Fitting an antibody to a mixed polar and greasy surface

A surface that mixes charges with small greasy patches poses a chemical problem: a binder must cover the nonpolar parts without stripping water from polar groups it cannot partner. Our site, on a pyridoxamine 5'-phosphate oxidase N-terminal domain-containing protein from Mycobacterium sp. MS1601, sets valine, leucine and methionine among acidic and basic side chains.

The target sequence is: MIPVDAVELLSGLNCGVLSTAGTGGRVQSSVVWVAHEAGIPVFSTIEGRLKTRNIRSNPNVSLLVHAVDNPYRYLEVRGRVDFSIDDDNALINSLAMRYLGQPVYTADATGAKRLKGVLHPEKVVWKAA

The binder is an antibody Fv, starting from these heavy and light chains: VH: DVQLQESGPSLVKPSQTLSLTCSVTGDSISSGIWSWIRKFPGNRLEYMGYVFYGGYTFYNPSLKSRISITRDTSKNQYYLDLNSVTTEDTATYYCANGSGDYWGQGTLVTVSA VL: DIVLTQSPATLSVTPGNSVSLSCRASQSVLFDLHWYQQKSHESPRLLIKYALFLMSGIPSRFRGRGRGTRFRLSINSVETEDFGMYFCQQSLARNSTFGGGTKLEIK

This is the structural model for those sequences.
């Protein structure tokens, strides 16, 4: 389980680095906004992005979050991701409020389909520095 | 153990600047978020703002640029300046770390002629 | 600003009975809702972090529940040291806010 002190990294202004692997094992990393649901990491993506396609073919990922002001204080969570529809854009709007101070996220292209990625932890690395 | 301690005057006249110091031991203020919170008579709490690494700050918009939060990392202290105070600024002032695990004991500041 | 409404304002209870305190947010704060206890002449004490996480040293009779806009703090079998003020705080927005508090007092 993720310690409560490490959950703090998922609840602030730190960005996550999400690493995914495609069907050839080729690794891709991207920056994501992060949150948690009861200590389980979640992130937002859009259907059709490379990270989303990678996860659909290989759900194993690594999510790394470090404190923006202390790179030696970090959390890495390895595990598998499930997707669900972000109903009423509730997740992306809450993330926009946290990261941008905006109650509604308005930067998506027309027709974008927001997904909630739920990362089920299998291995947790916590550095409390 | 992390400890925070507020210090400063207990009485300030209207129109003056309220200045408080938070002294921190057991952790470095060069990283993390370091906050000021106040409690008014009648038990209402107000988050005033914070200082962050590099000296970046966030201020509660209700304080309308009257507030300044600064730090001195060599002394491991951070500071609150609240300009142009009125009797409505009478409160107990707390410093706290960003996670809310550690609070100072609080200092009552009365604004009175 | 995200407004947190706590109810009831005052809750009278006989020690040994259980209580539940409410905090409602004007918009979703996900799980970024925290509970504090404050006794007279003391600083606030963090009880529950991120809606559900009991802090070290806090008795297991305290329990947090909720998500989104509706949160509760329950105290099973209230003890005499539990009387005092209870506040919720949201940290979803940078402009963090507190609820107005619930006073837990002896009946």
């Amino acid at each position: 389980m993720i310690p409560v002190d490490a959950v703090e990294l998922l609840s602030g202004l730190n960005c996550g680095v999400l690493s995914t692997a495609g069907t050839g094992g080729r690794v891709q990393s991207s920056v994501v906004w992060v949150a948690h649901e009861a200590g389980i990491p979640v992130f937002s993506t859009i259907e059709g992005r490379l990270k989303t396609r990678n996860i659909r073919s290989n759900p194993n990922v690594s999510l790394l979050v470090h404190a923006v002001d202390n790179p030696y204080r970090y959390l890495e969570v390895r595990g598998r991701v499930d997707f669900s529809i972000d109903d009423d854009n509730a997740l992306i709007n809450s993330l926009a409020m946290r990261y941008l101070g905006q109650p509604v996220y308005t930067a998506d292209a027309t027709g974008a389909k927001r997904l909630k990625g739920v990362l089920h932890p299998e291995k947790v690395v916590w550095k409390a520095a | 153990d992390v400890q925070l301690q507020e210090s400063g005057p207990s009485l300030v006249k209207p129109s003056q600047t309220l200045s408080l110091t938070c002294s921190v031991t057991g952790d470095s203020i060069s990283s993390g978020i370091w906050s000021w919170i106040r409690k008014f008579p009648g038990n209402r709490l107000e988050y005033m703002g914070y200082v962050f690494y590099g000296g970046y700050t966030f201020y509660n918009p209700s304080l309308k640029s009257r507030i300044s939060i600064t730090r001195d990392t060599s002394k491991n202290q951070y500071y609150l300046d609240l300009n142009s105070v009125t009797t409505e600024d009478t409160a107990t002032y707390y410093c706290a770390n960003g996670s809310g695990d550690y609070w100072g004991q609080g200092t009552l500041v009365t604004v009175s002629a | 600003d995200i407004v947190l409404t706590q109810s009831p304002a005052t809750l009278s209870v006989t020690p040994g009975n259980s209580v539940s305190l409410s905090c409602r947010a004007s918009q979703s704060v996900l799980f970024d809702l925290h509970w504090y206890q404050q006794k007279s002449h003391e600083s606030p004490r963090l009880l529950i972090k991120y809606a559900l996480f009991l802090m070290s040293g806090i008795p297991s009779r305290f329990r947090g529940r909720g998500r989104g806009t509706r949160f509760r703090l329950s105290i099973n079998s209230v003890e005499t040291e539990d009387f005092g003020m209870y506040f919720c705080q949201q940290s979803l927005a940078r402009n963090s806010t507190f609820g107005g508090g619930t006073k837990l007092e002896i009946k």

Numbering runs sequentially along each chain and follows no antibody scheme. All structures and outcomes here come from computation, not experiment. Each round makes one or more swaps in the running best, which at first is the starting design.

Round 1 tries light D32Y. This CDR-L1 aspartate forms a salt bridge with target R98. The variant ranks lower and is dropped. The model cannot place it reliably, so there are no new contacts to read, but tyrosine gives up the negative charge and adds bulk, and either could be costly.

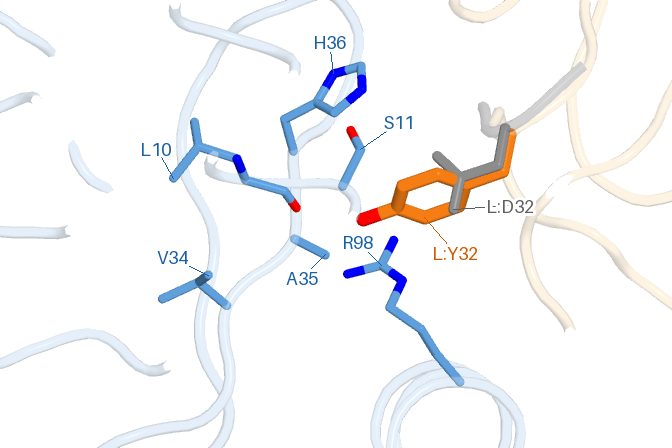
Light D32Y is laid onto the earlier pose, with the old side chain gray, the new one orange, and target residues including S11, H36 and R98 blue. Each close-up shows one of several predicted models, with close polar atoms joined by dashes; some don't hold up in repeat predictions, and the text doesn't count them.

Round 2 makes heavy F52H in CDR-H2, where the phenylalanine rests against target V68 and D69. By the model, this design is less likely to bind, so phenylalanine stays. No dependable bound arrangement emerges. A smaller, more polar ring is plausibly a poorer cover for the valine.

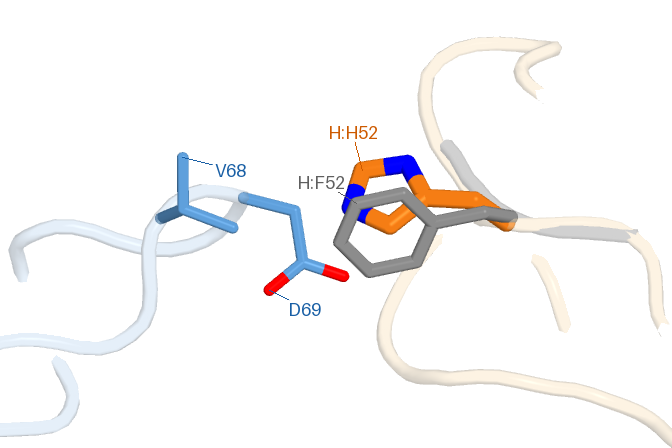
Heavy F52H is overlaid on the earlier pose beside target V68 and D69.

Round 3 combines heavy G32A/light F31Y. The glycine, in CDR-H1, hydrogen bonds through its backbone to target D69, while the phenylalanine, in CDR-L1, lies across target H36, E37 and A38. The ranking is about the same, and neither swap is kept. Both new residues repeat the old contacts, which suggests room for an added methyl and hydroxyl but little use for them.

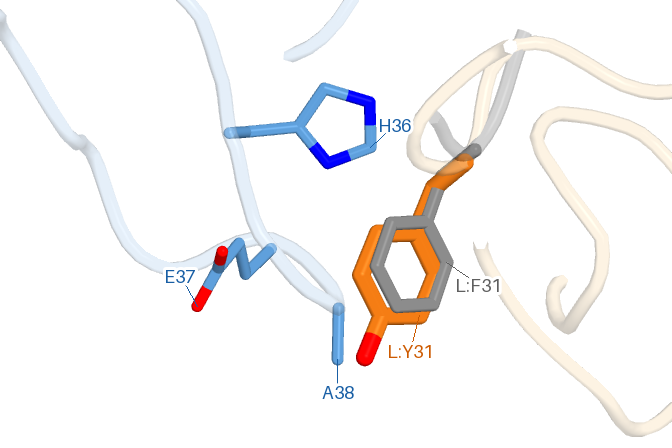
Light F31Y is shown with target H36, E37 and A38.

Round 4 tries light F31W, replacing that same ring on target H36, E37 and A38. The design ranks lower and is set aside. Its placement is uncertain, so we can only infer that tryptophan's double ring is too large for this spot.

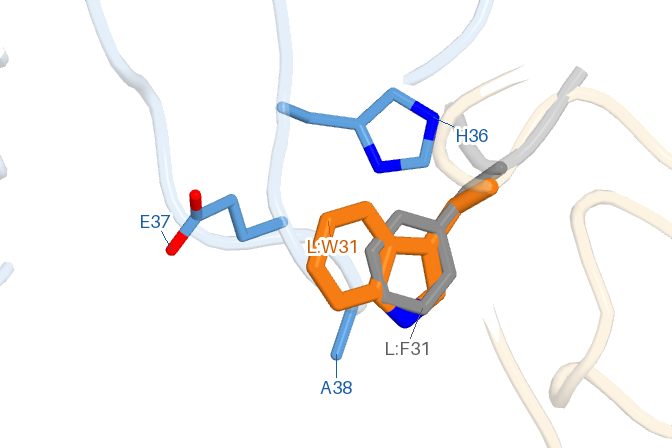
Light F31W appears beside target H36, E37 and A38.

Round 5 makes heavy Y53L, at a CDR-H2 tyrosine that leans on target V68 and D69. The model finds binding less likely, and the start remains the running best. The variant has no trustworthy pose. Perhaps a branched, wholly nonpolar side chain suits the neighbourhood of an aspartate less well than a flat ring with a polar group.

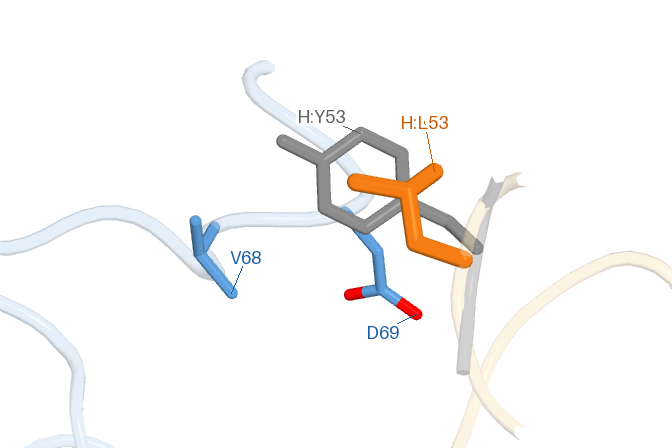
Heavy Y53L is shown with target V68 and D69.

Round 6 tries light K49Y, at a framework lysine with no lasting target contact. It ranks lower, and lysine is retained. The model settles on no convincing complex, and the contacts do not explain the loss.

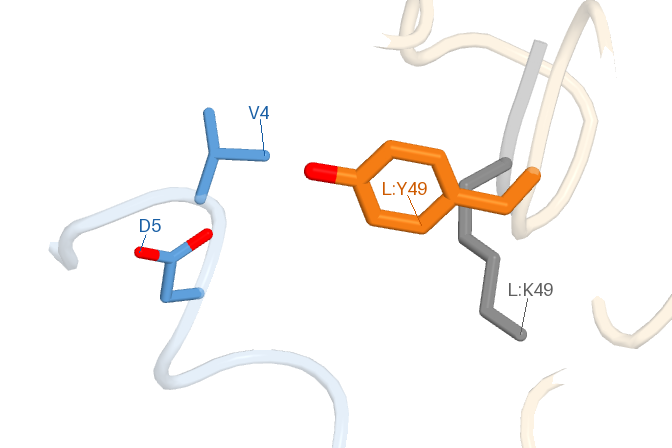
Light K49Y is drawn near target V4 and D5.

Round 7 pairs heavy Y53H/light D32E, changing the tyrosine on target V68 and D69 and the aspartate that bridges to target R98. The pair ranks higher and becomes the running best. The histidine touches D69 but not V68. The glutamate keeps the salt bridge, lies against target R98 and S11, and hydrogen bonds to S11, while light F31 loses touch with target H36. An extra methylene plausibly lets the same charge reach more partners, although neither swap is tested alone and the credit cannot be divided.

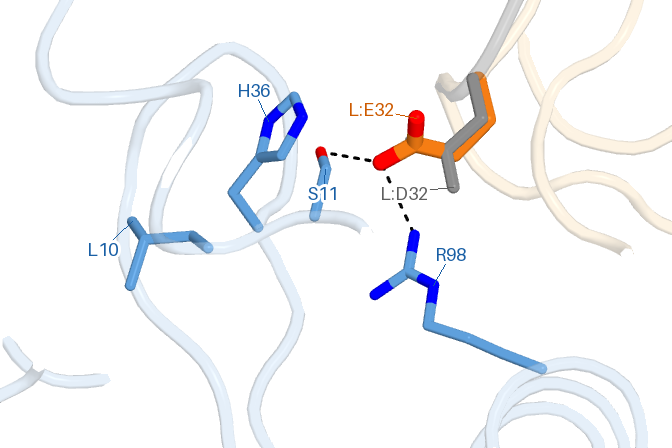
Light D32E is shown among target L10, S11, H36 and R98.

Round 8 makes heavy Y56I, at a CDR-H2 position that does not regularly meet the target. By the model, the variant is more likely to bind, and it is carried forward. Isoleucine makes no consistent contact either, and light Y50 loses its contact with target E8. Nothing here accounts for the gain, though an effect on loop shape is possible.

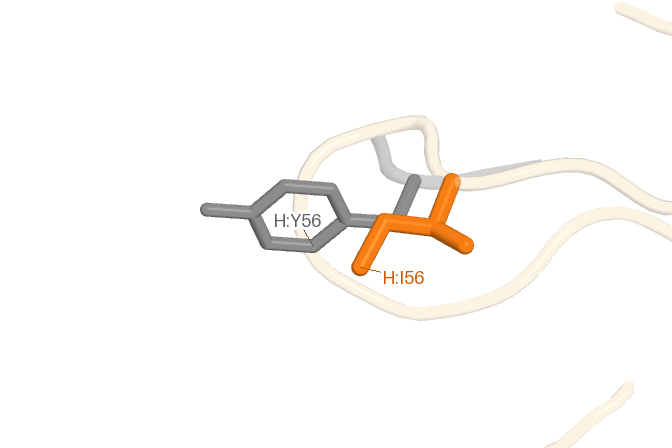
Heavy Y56I is shown with no target residue close enough to draw.

Round 9 tries heavy G54S in the same loop, where the glycine also lacks a stable target contact. The design ranks far lower, so glycine stays. Serine finds no steady partner, and light Y50 regains target E8, which hardly explains so large a fall. Glycine allows backbone angles that strain other residues, and this loop may depend on that freedom.

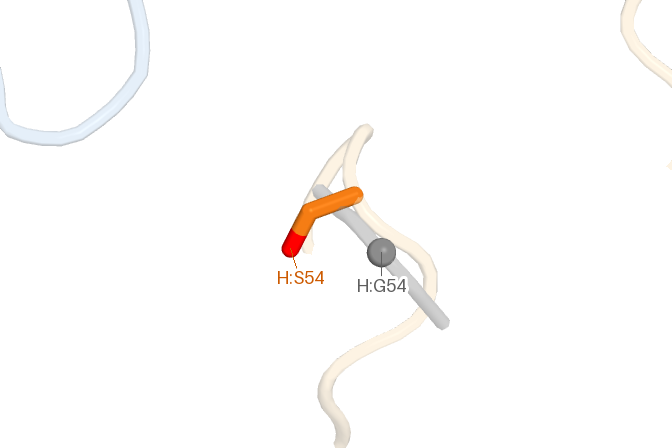
Heavy G54S is shown with no target residue within drawing range.

Round 10 makes light F31T, where the phenylalanine now touches target E37 and A38. This ranks higher and joins the running best. Threonine keeps both contacts and adds a hydrogen bond to the backbone of A38. Elsewhere, light I2 meets target M97, and light S28 gains a backbone hydrogen bond to target S94. Read alongside tyrosine and tryptophan, this suggests that a ring is unnecessary here and that a hydroxyl helps when a short side chain holds it near the target backbone.

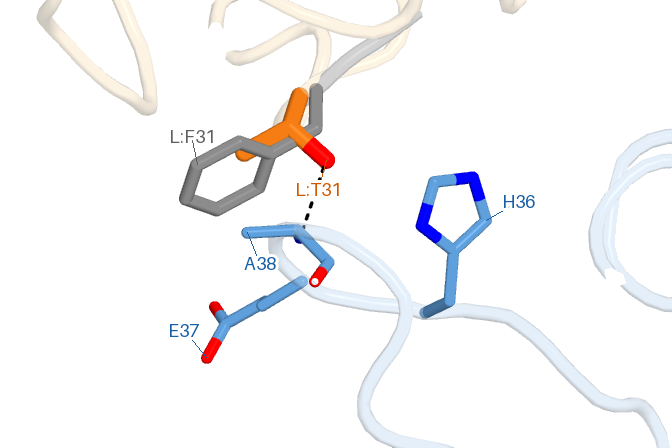
Light F31T is drawn with target H36, E37 and A38.

Round 11 combines heavy S31G/light Y50D. The CDR-H1 serine only grazes target D69, while the CDR-L2 tyrosine covers target V7, S11 and H36. The model rates binding far less likely, and both swaps are discarded. Glycine has no steady contact, and aspartate keeps only H36. Light E32 loses its hydrogen bond to target H36 and its packing against target R98, and light F53 leaves target V4, though light Q27 gains target P103. Replacing a broad ring with a charge near other acids is the likelier culprit, but the swaps are not separated.

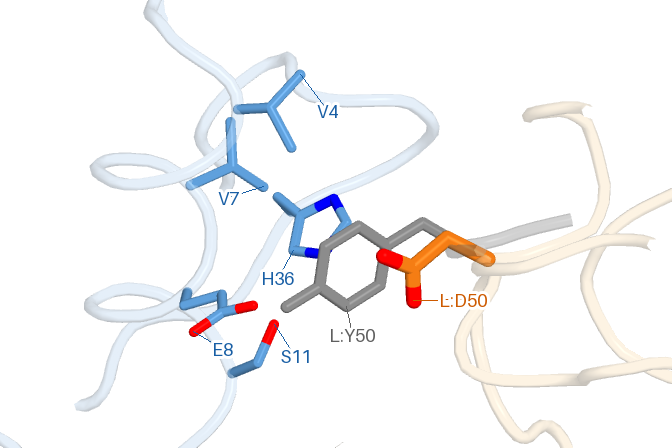
Light Y50D is shown with target V4, V7, E8, S11 and H36.

Round 12 pairs heavy I33Y/light S91P. The CDR-H1 isoleucine has no regular target partner, and the CDR-L3 serine just brushes target S11. Together they rank higher, giving a new running best. The tyrosine lightly touches target L13, the proline lightly touches target R98, and light L92 gains a backbone hydrogen bond to R98. Proline may hold its loop in a shape that favors this bond, but the tyrosine could also contribute.

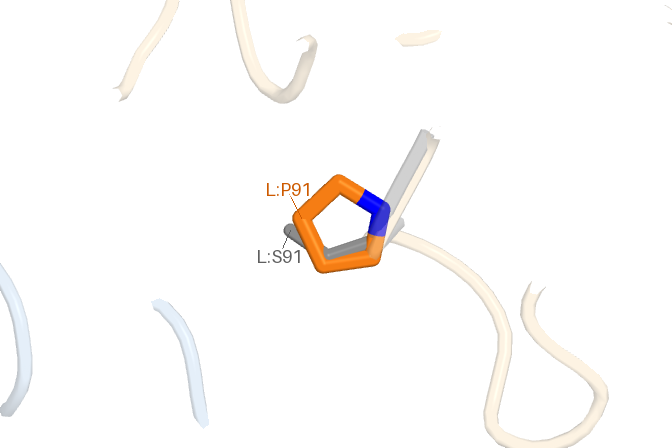
Light S91P appears with no target residue near enough to draw.

Round 13 tries light L52I, at a CDR-L2 leucine that sits against target A38. The ranking hardly moves, and leucine stays. Isoleucine makes the same contact, so either shape seems adequate to cover an alanine.

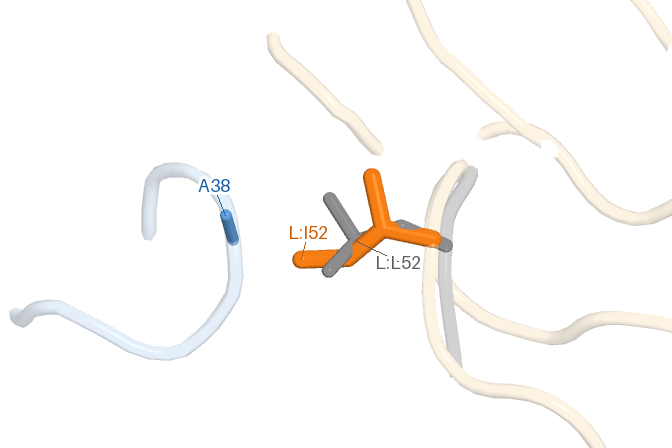
Light L52I is shown beside target A38.

Round 14 makes light S28I, at the CDR-L1 serine with a backbone hydrogen bond to target S94. The variant ranks lower and is not kept. Isoleucine rests on target A90, and the hydrogen bond disappears. CDR-L3 contacts change too: light L92 loses target S94 and its backbone bond to target R98, light A93 trades target M97 for L13, and light R94 gains target Y99. The larger side chain probably shifts the fit, buying new packing at the price of hydrogen bonds.

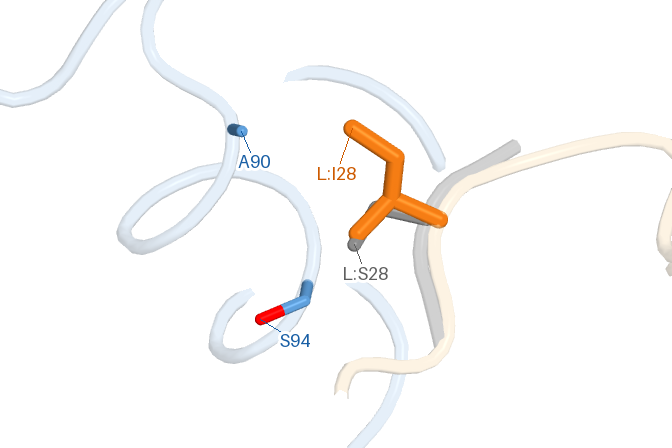
Light S28I is drawn with target A90 and S94.

Round 15 tries heavy S31N, at the serine that skims target D69. By the model, binding is about as likely as before, and serine is retained. Asparagine touches D69 just as faintly, as we might expect at the rim of an interface.

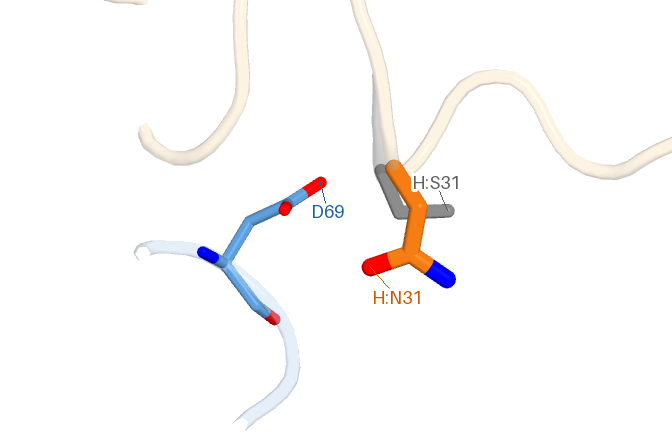
Heavy S31N is shown near target D69.

The best design overall is the one from round 12, carrying heavy I33Y/Y53H/Y56I and light F31T/D32E/S91P. It ranks far higher than the start, and its interface is predicted with confidence.

Its sequences are: VH: DVQLQESGPSLVKPSQTLSLTCSVTGDSISSGYWSWIRKFPGNRLEYMGYVFHGGITFYNPSLKSRISITRDTSKNQYYLDLNSVTTEDTATYYCANGSGDYWGQGTLVTVSA VL: DIVLTQSPATLSVTPGNSVSLSCRASQSVLTELHWYQQKSHESPRLLIKYALFLMSGIPSRFRGRGRGTRFRLSINSVETEDFGMYFCQQPLARNSTFGGGTKLEIK

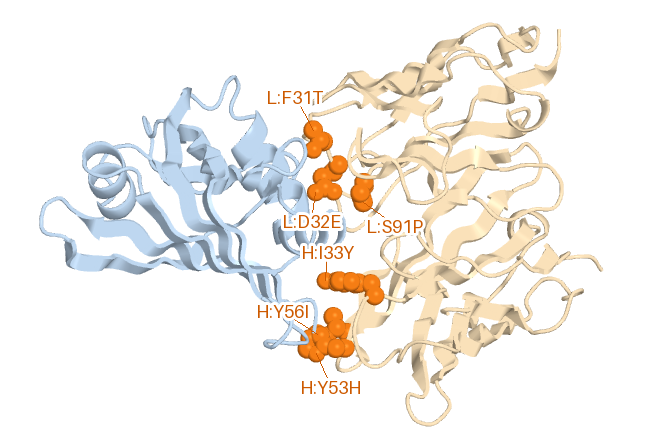
The whole final complex shows the target in pale blue and the binder in pale orange, with side chains that differ from the start as orange spheres.

What does this target want from a binder? The predictions favor an interface carried mostly by the light chain, with polar groups of the right reach. Glutamate at light 32 links target R98, S11 and H36, threonine at light 31 bonds to the backbone of target A38, and light S28 and L92 make backbone hydrogen bonds to target S94 and R98, respectively. Around them the model favors aromatic and nonpolar cover: light Y50 over target V7, S11 and H36, light F53 over target V4, leucine or isoleucine at light 52 on target A38, light L30 on target L91, and light I2 and A93 on target M97.

On the heavy chain, the predictions favor holding the target's V68 and D69 loop with the backbone of heavy 32, phenylalanine at heavy 52 and a polar ring at heavy 53. They also favor glycine at heavy 54 and isoleucine at heavy 56, though neither steadily touches the target, and heavy Y33 together with light P91. They disfavor tyrosine at light 32 or 49, tryptophan at light 31, isoleucine at light 28, histidine at heavy 52 and leucine at heavy 53. The strongest predicted penalties come from serine at heavy 54 and from aspartate at light 50 combined with glycine at heavy 31.